Scientist: The target is the toluene tolerance protein from Oceanospirillaceae: MKRLLTSVALMLSLLLPTLPAQASWEAASGVVEKVTQDMVTLLEEGVDINNDASLNDAMARVEQRLDGLIDFDYIAQRVMGKFYRRANDAERAHFATVFKHTMVKTYTKALAGFEISRVEVAPQGPESPEPDKQVVTLNVYSGAGTRYSLVNYMLERDGQWQLVNVILDGINLRLTFTNQFADLAERNNGNIQQVITSWESQVDSRVTKTEGS

The starting nanobody, numbered sequentially rather than by an antibody scheme, is: QVQLVESGGGSVQAGGSLRLSCVASGDDLSLYALGWFRQAPGKEREGVAALDISSGRTYYADSVKGRFTVSLDNAKNTVYLQMNSLKPEDTALYYCAAIDGDFYYMLSEANVEYWGQGTQVTVSA

Computed backbone of the complex, before any changes:
Amino acid sequence: MKRLLTSVALMLSLLLPTLPAQASWEAASGVVEKVTQDMVTLLEEGVDINNDASLNDAMARVEQRLDGLIDFDYIAQRVMGKFYRRANDAERAHFATVFKHTMVKTYTKALAGFEISRVEVAPQGPESPEPDKQVVTLNVYSGAGTRYSLVNYMLERDGQWQLVNVILDGINLRLTFTNQFADLAERNNGNIQQVITSWESQVDSRVTKTEGS
Amino acid sequence: QVQLVESGGGSVQAGGSLRLSCVASGDDLSLYALGWFRQAPGKEREGVAALDISSGRTYYADSVKGRFTVSLDNAKNTVYLQMNSLKPEDTALYYCAAIDGDFYYMLSEANVEYWGQGTQVTVSA
């Protein structure tokens, strides 16, 4: 009886699953790949950024695909940085709404005149020491063959993989937004409502100027 | 907002030890790793060691593994860097840093959100 129980215990311990970091990376990369494929399919129908109805429709469809991938309340908190605690609840909610809308608009416009010929998930890089934090690199190829690399930082929270940052050509986009928020807040004497109002207008101006050329 | 105040720098002979301290204050410290970067004269600032507040995991540059130990006193929000077997090459201005805890590349300057003022460490031959 003791030898049988010992043998069964050893067999059970050998059968206990280990969750390797590779399995966690594949889960995170699967989420990234699915959303990316949905986005490419959605945008292949074409978007006229100079037609408000077409642009608004595309933005709504992009937003639907991003829901559940990005916790915009959390990201907006991180973008507000040191000014988050100085904001009231209405200002925090307002910025989260404006930030989400601005991100969806910018992303939609950036892809509208862009012919994507291929998207691939790069092989897993160095194994993450933290299974709930994974890096998924996307290679996006234009019709002209230019390769763009987006390094997606993924965080598992409450059983959901979320995109928490993107590195584009070595530029940390979330930190860039944090610095932009801080600069605007300081120039407006800490008036958070004025920062929120100018946030979307500033992004629209930059996108329009770049594409209007 | 996070504020960081370093102390414990000074001069020591090679083979000696120093302990640096960094008192962190602010909200939502669990969103960060606390760590140490250093900049020697004429060199780029480099990551030395970090501790993720939420997970307790530690990270070390290869050049300091086995000689330096990072630790956290949660009750005091204080991160320590115990530096043993110091070499002249460890001479630098040491900065405390609050690093975005959403990343696992903790020793990358690109992921630092807040910096301390720095404390000088000088190791004589």

Colleague: Every structure and binding outcome here is a prediction, with no measurement behind it.

Scientist: Will changing aspartate 27 to asparagine and tyrosine 32 to tryptophan, both in CDR1, let the binder engage the target more strongly?

Colleague: No, less strongly, the prediction says. Asp27 forms a salt bridge with target Arg85, which neutral asparagine cannot do, while Tyr32 only grazes target Arg78. The variant has no reliable pose, so blaming the lost charge is an inference.

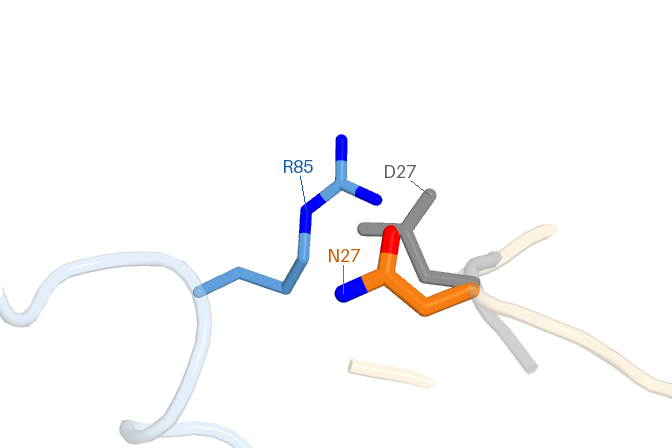
Aspartate 27 to asparagine, overlaid on the parent pose near target Arg85, with the old side chain gray, the new orange and target residues blue. Only one of the repeated predictions is pictured each time, with dashes for its possible hydrogen bonds; the text follows the consensus of the predictions, so the two can differ.

Scientist: What's the verdict on tyrosine 32 to phenylalanine with aspartate 100 to glutamate, in CDR3?

Colleague: Unfavourable, with weaker predicted binding. Asp100 pairs with target Arg78 and Arg174. Glutamate keeps the charge but may be too long. Without a dependable pose, the hydroxyl lost from Tyr32 remains a suspect too.

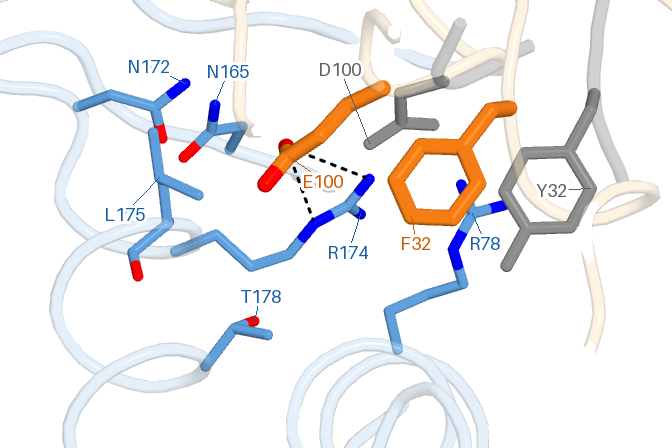
Aspartate 100 to glutamate and tyrosine 32 to phenylalanine, with target Arg78 and Arg174.

Scientist: Tell me plainly whether serine 55 to glycine with tyrosine 104 to arginine helps or harms binding.

Colleague: It harms predicted binding and leaves the pose uncertain. Ser55 in CDR2 only brushes target Glu130, but Tyr104 in CDR3 lies against target Ser128, Pro129 and Lys133 through Val135. Arginine may suit that surface poorly, bringing positive charge near a lysine.

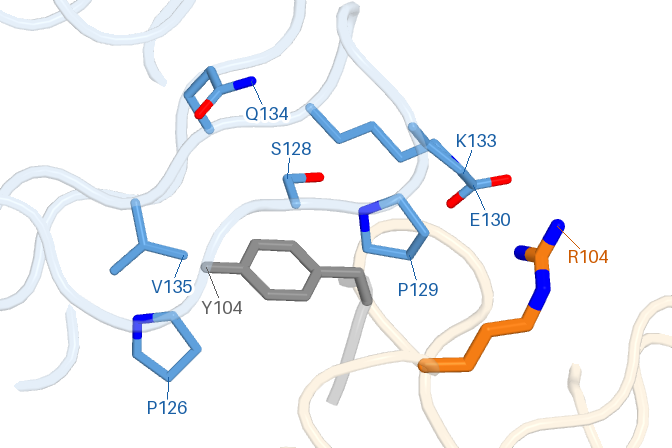
Tyrosine 104 to arginine, with target Pro129, Lys133 and Val135.

Scientist: Does binding survive serine 55 to leucine and tyrosine 59 to glutamine intact?

Colleague: No, it is predicted to weaken. Both CDR2 positions border target Glu130, to which Tyr59 donates a hydrogen bond. Losing that bond or adding leucine's bulk could matter, but no trustworthy pose emerges to settle it.

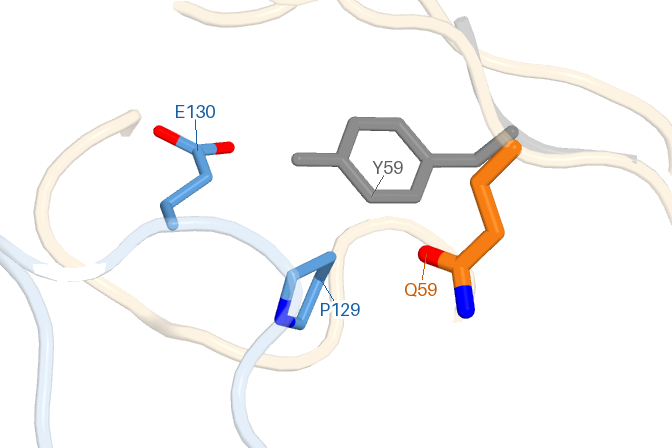
Tyrosine 59 to glutamine, overlaid on the parent pose near target Pro129 and Glu130.

Scientist: How would binding shift if the binder took on aspartate 102 to tyrosine and methionine 106 to glutamine, both in CDR3?

Colleague: It is predicted to strengthen greatly, and this variant becomes the parent sequence. Asp102 has salt bridges to target Arg78 and Arg174; Tyr102 gives them up and nestles against target Tyr74, Lys133 and Leu155. Met106 scarcely reaches the target, whereas Gln106 meets its Val135.

The pose shifts too. Binder Phe103 gains target Lys133, Val135 and Val164, binder Asp52 escapes the like charge of target Glu130, and binder Asp27 loses target Arg85. Better hydrophobic packing may outweigh the lost salt bridges, though neither mutation can take sole credit.

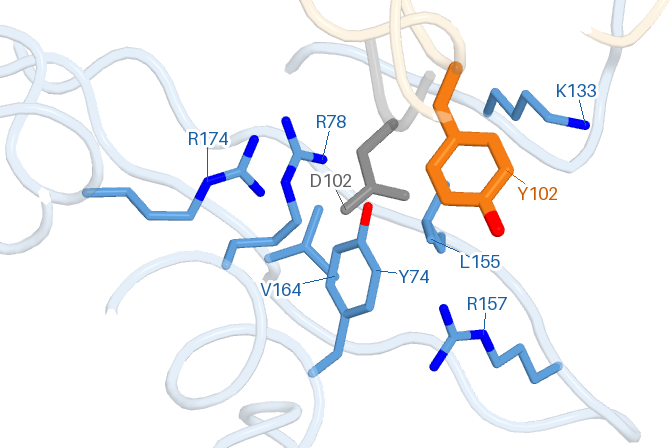
Aspartate 102 to tyrosine, with target Tyr74, Arg78, Lys133 and Leu155.

Scientist: Will leucine 31 to asparagine with alanine 110 to serine make the binder engage more strongly?

Colleague: No, far less strongly, by prediction. In the parent sequence, CDR1's Leu31 touches target Arg78, while CDR3's Ala110 sits against target Ile167 and Gly170, its backbone hydrogen bonded to Asn172. Serine may be too polar there, but the variant cannot be placed reliably.

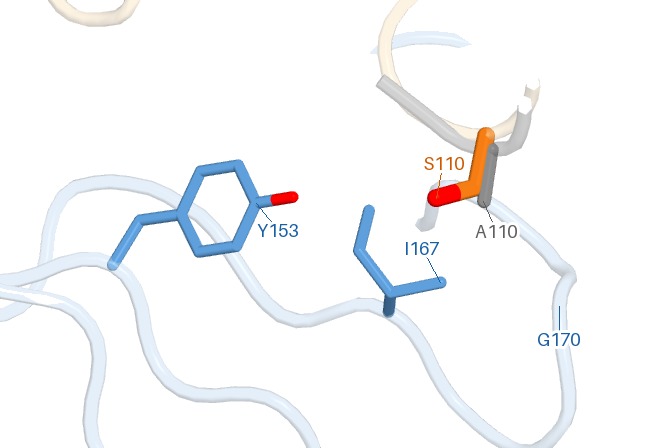
Alanine 110 to serine, with target Tyr153, Ile167 and Gly170.

Scientist: What's the verdict on leucine 31 to asparagine paired instead with glutamate 109 to valine?

Colleague: Unfavourable: computed binding weakens. Asn31 loses target Arg78 here, and CDR3 position 109 has no lasting contact either way. Binder Tyr104 also loses target Pro129 and Glu130, so the cost may be partly indirect.

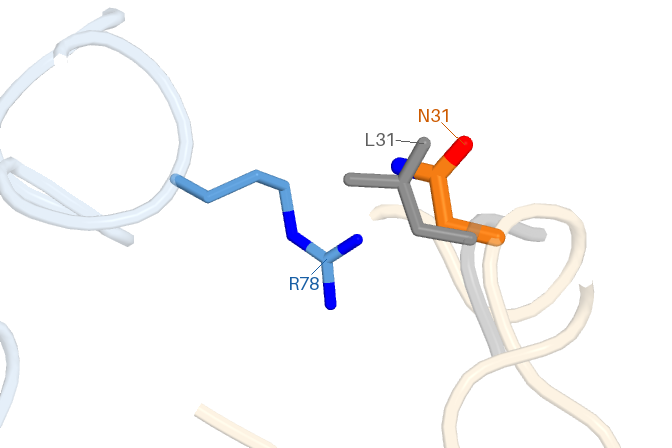
Leucine 31 to asparagine, with target Arg78.

Scientist: Does aspartate 28 to tryptophan with asparagine 111 to tyrosine help or harm?

Colleague: It harms predicted binding badly. Asp28 in CDR1 has a salt bridge to target Arg85, and Asn111 in CDR3 rests on target Tyr153. The large rings remove a charge and may crowd these sites, though there is no credible pose to inspect.

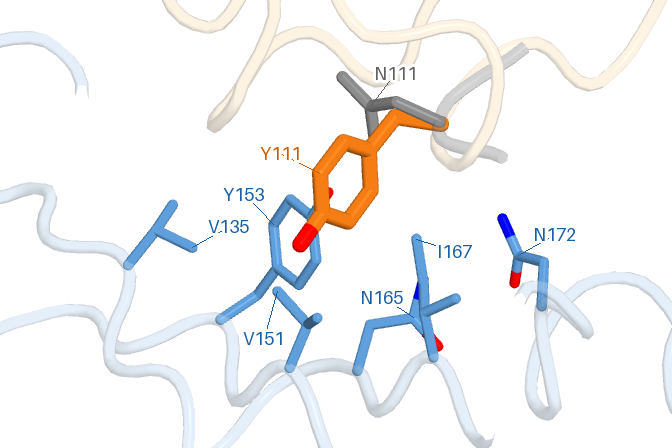
Asparagine 111 to tyrosine, overlaid on the parent pose near target Tyr153, Ile167 and Asn172.

Scientist: Does binding survive aspartate 28 to leucine, tyrosine 105 to proline and serine 108 to glycine?

Colleague: No, it is expected to weaken sharply. Leu28 still touches target Arg85, without the salt bridge. In CDR3, Tyr105 covers target Ser128 and Pro129 and hydrogen bonds to Ser128 and the Lys133 backbone; proline hardly reaches them. Gly108 loses serine's faint contact with target Tyr153. The pose shifts, perhaps because proline and glycine reshape the loop.

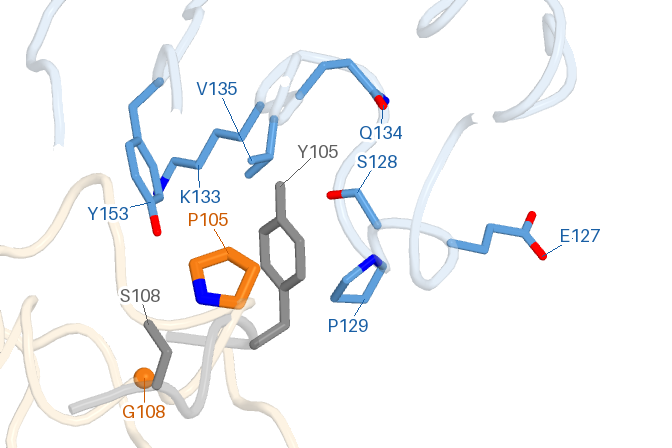
Tyrosine 105 to proline and serine 108 to glycine, with target Ser128, Pro129 and Tyr153.

Scientist: How would binding shift with leucine 31 to isoleucine, tyrosine 102 to phenylalanine and tyrosine 114 to phenylalanine?

Colleague: Modelled binding falls steeply. Phe102 keeps target Lys133 and Leu155 but trades Tyr74 for Val164, and Ile31 only skims target Arg78. Position 114 in CDR3 has no stable contact with either ring. The Tyr102 hydroxyl may matter, although this variant doesn't isolate it.

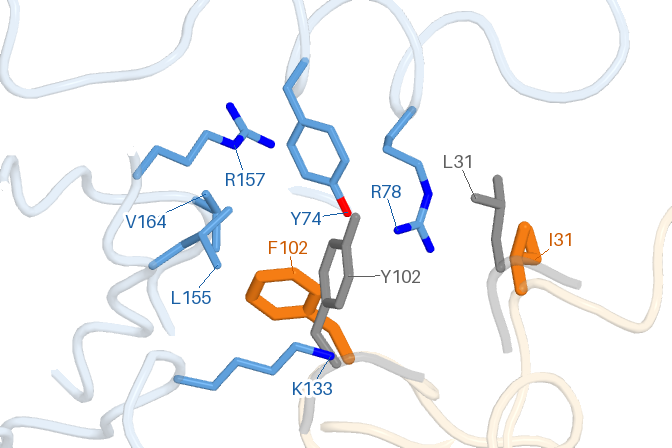
Tyrosine 102 to phenylalanine and leucine 31 to isoleucine, with target Tyr74, Arg78 and Leu155.

Scientist: Will arginine 57 to serine and glutamine 106 to alanine give a stronger hold?

Colleague: No, a much weaker one is predicted. Serine loses the salt bridge from CDR2's Arg57 to target Glu130. Ala106 touches target Tyr153 instead of Val135, which binder Phe103 also loses. Both replacements may simply be too short.

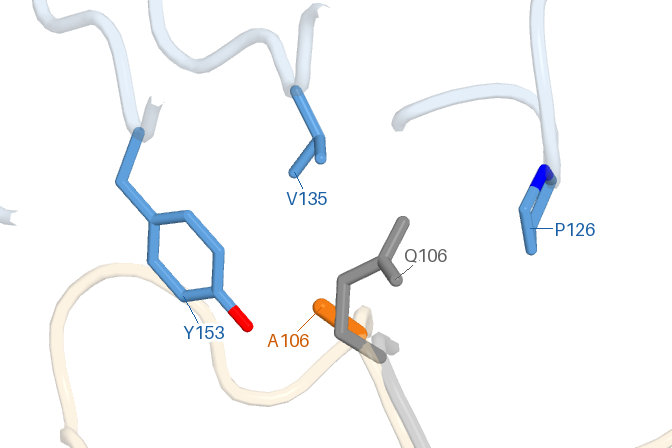
Glutamine 106 to alanine, with target Pro126, Val135 and Tyr153.

Scientist: What's the verdict on aspartate 52 to proline with tyrosine 105 to tryptophan?

Colleague: Favourable: predicted binding improves, and both mutations enter the parent sequence. Trp105 gives up tyrosine's hydrogen bonds but spreads across target Ser128, Pro129 and Lys133, while binder Tyr104 gains packing against target Glu130. The broader ring plausibly suits this surface. CDR2 position 52 has no persistent contact before or after, though proline might help by stiffening its loop.

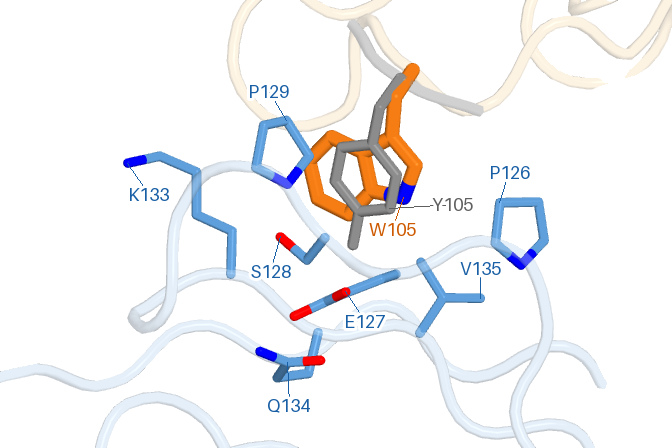
Tyrosine 105 to tryptophan, with target Ser128, Pro129 and Lys133.

Scientist: Tell me plainly whether leucine 31 to asparagine, isoleucine 99 to leucine and glutamine 106 to tyrosine help or harm.

Colleague: They help predicted binding, and all three carry forward. Tyr106 keeps glutamine's contacts with target Val135 and Tyr153 and adds Val151, suggesting that a ring covers these hydrophobic strand residues better. Asn31 retains target Arg78 this time, and CDR3 position 99 stays off the interface. Since Asn31 also appears in two poorer variants, Tyr106 is the likelier contributor, though that is unproven.

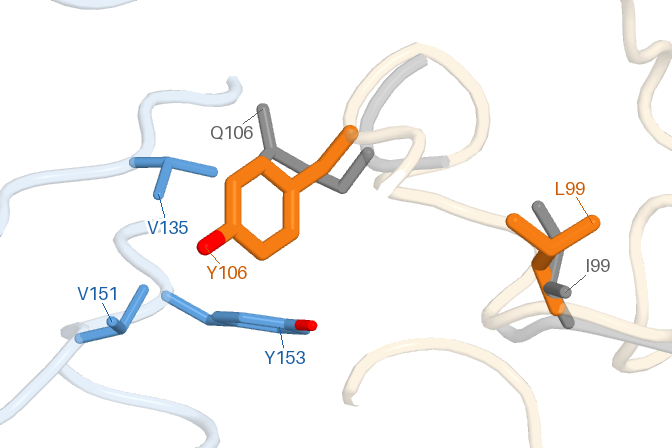
Glutamine 106 to tyrosine and isoleucine 99 to leucine, with target Val135, Val151 and Tyr153.

Scientist: Does binding survive aspartate 100 to tryptophan and tyrosine 102 to aspartate intact?

Colleague: No, the predicted loss is large. Trp100 touches a broad target patch, including Tyr74, Arg78 and Val164, but forfeits the salt bridge to Arg174. Asp102 bonds with target Tyr74 and Lys133 but leaves Leu155. The new contacts apparently cannot make up for moving the charge and the ring.

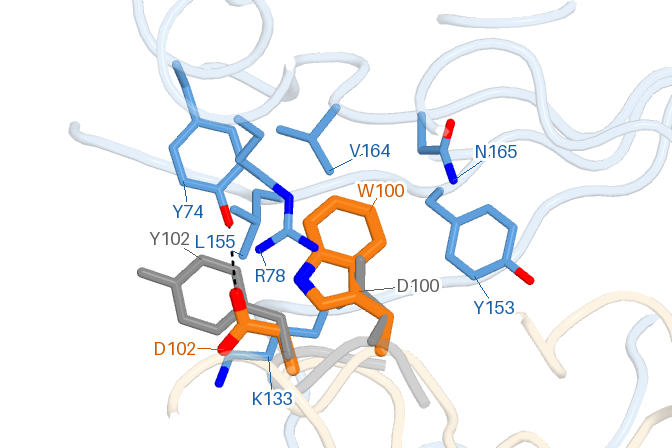
Aspartate 100 to tryptophan and tyrosine 102 to aspartate, with target Tyr74, Lys133 and Leu155.

Scientist: How would binding shift with asparagine 31 to arginine, tyrosine 104 to histidine and asparagine 111 to arginine?

Colleague: It is expected to weaken greatly. Arg31 puts positive charge near target Arg78 and Arg174, probably causing repulsion. His104 loses tyrosine's contact with target Pro129 and its hydrogen bond to Glu130. Arg111 stays against target Tyr153 but lacks asparagine's hydrogen bond.

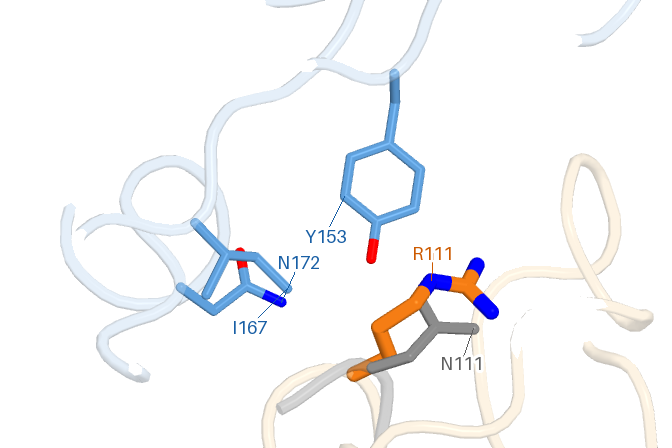
Asparagine 111 to arginine, with target Tyr153, Ile167 and Asn172.

Scientist: Will tyrosine 106 to phenylalanine and glutamate 113 to valine, both in CDR3, let the binder engage more strongly?

Colleague: No, less strongly, according to the prediction. Phe106 keeps target Val135, Val151 and Tyr153, and Val113 keeps target Leu175, so the contacts don't explain the decline.

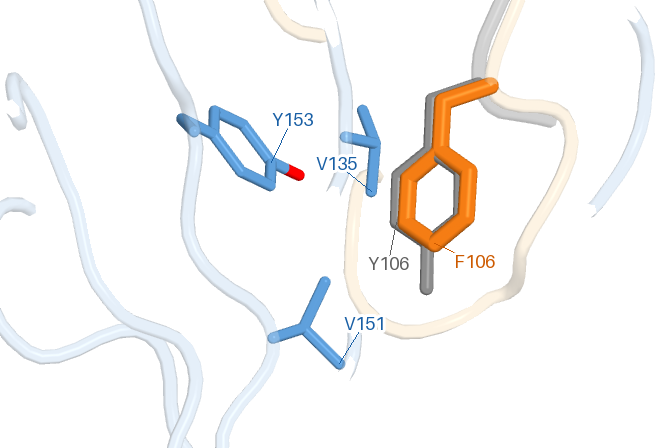
Tyrosine 106 to phenylalanine, with target Val135, Val151 and Tyr153.

Scientist: What's the verdict on aspartate 100 to isoleucine with tryptophan 105 to asparagine?

Colleague: Unfavourable, with far weaker predicted binding and no convincing pose. Isoleucine cannot form the salt bridge to target Arg174, and asparagine offers much less surface to target Ser128, Pro129, Lys133 and Gln134. Either loss could be responsible.

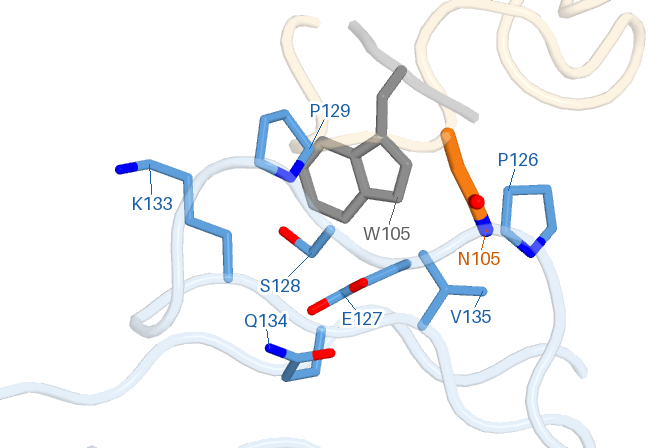
Tryptophan 105 to asparagine, overlaid on the parent pose near target Ser128, Pro129 and Lys133.

Scientist: Does asparagine 31 to aspartate with aspartate 100 to lysine help or harm?

Colleague: It harms computed binding severely. Lys100 loses target Tyr153 and Arg174 and sits near Arg78, where repulsion is likely. Asp31, despite its complementary charge, makes no steady contact with that arginine. The salt bridge from binder Asp28 to target Arg85 also disappears.

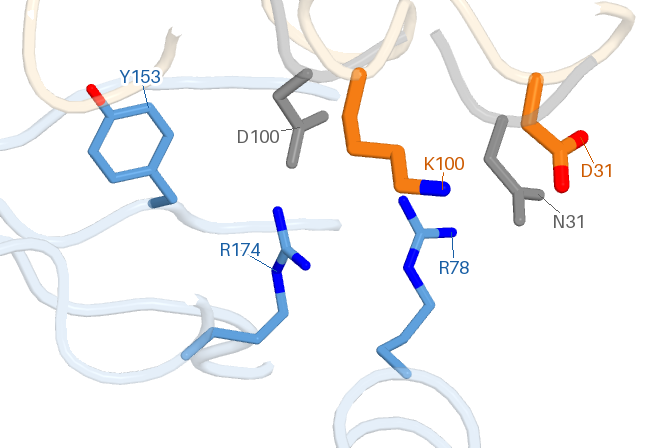
Aspartate 100 to lysine and asparagine 31 to aspartate, with target Arg78, Tyr153 and Arg174.

Scientist: Which design comes out best?

Colleague: The one carrying Asn31, Pro52, Leu99, Tyr102, Trp105 and Tyr106. It has a confidently modelled interface and is predicted to bind far better than the start: QVQLVESGGGSVQAGGSLRLSCVASGDDLSNYALGWFRQAPGKEREGVAALPISSGRTYYADSVKGRFTVSLDNAKNTVYLQMNSLKPEDTALYYCAALDGYFYWYLSEANVEYWGQGTQVTVSA

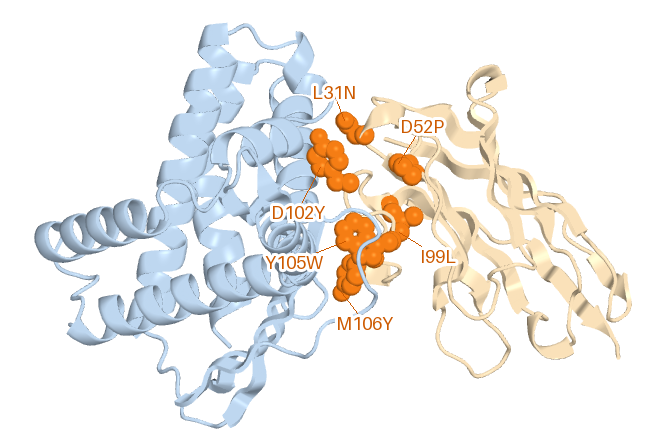
The final complex, with the target pale blue, the binder pale orange and the changed side chains as orange spheres.

Scientist: So what does this target want from a binder?

Colleague: The predictions favour an aromatic CDR3. Tyr102 meets target Tyr74, Lys133 and Leu155; Phe103 and Tyr106 cover the strands around target Val135 and Tyr153; and Tyr104 and Trp105 hold the loop around target Pro129. Around that core, they favour binder acids, Asp28 and Asp100, facing target Arg85 and Arg174. They also favour keeping binder Arg57 by target Glu130, small Ala110 against target Ile167, and Asn111 hydrogen bonded to target Tyr153.

They argue against positive charge at binder positions 31 and 100, shrinking the rings at 104 and 105, and swapping tyrosine for phenylalanine at 102 or 106. Every variant combines mutations, so each of these preferences is an inference.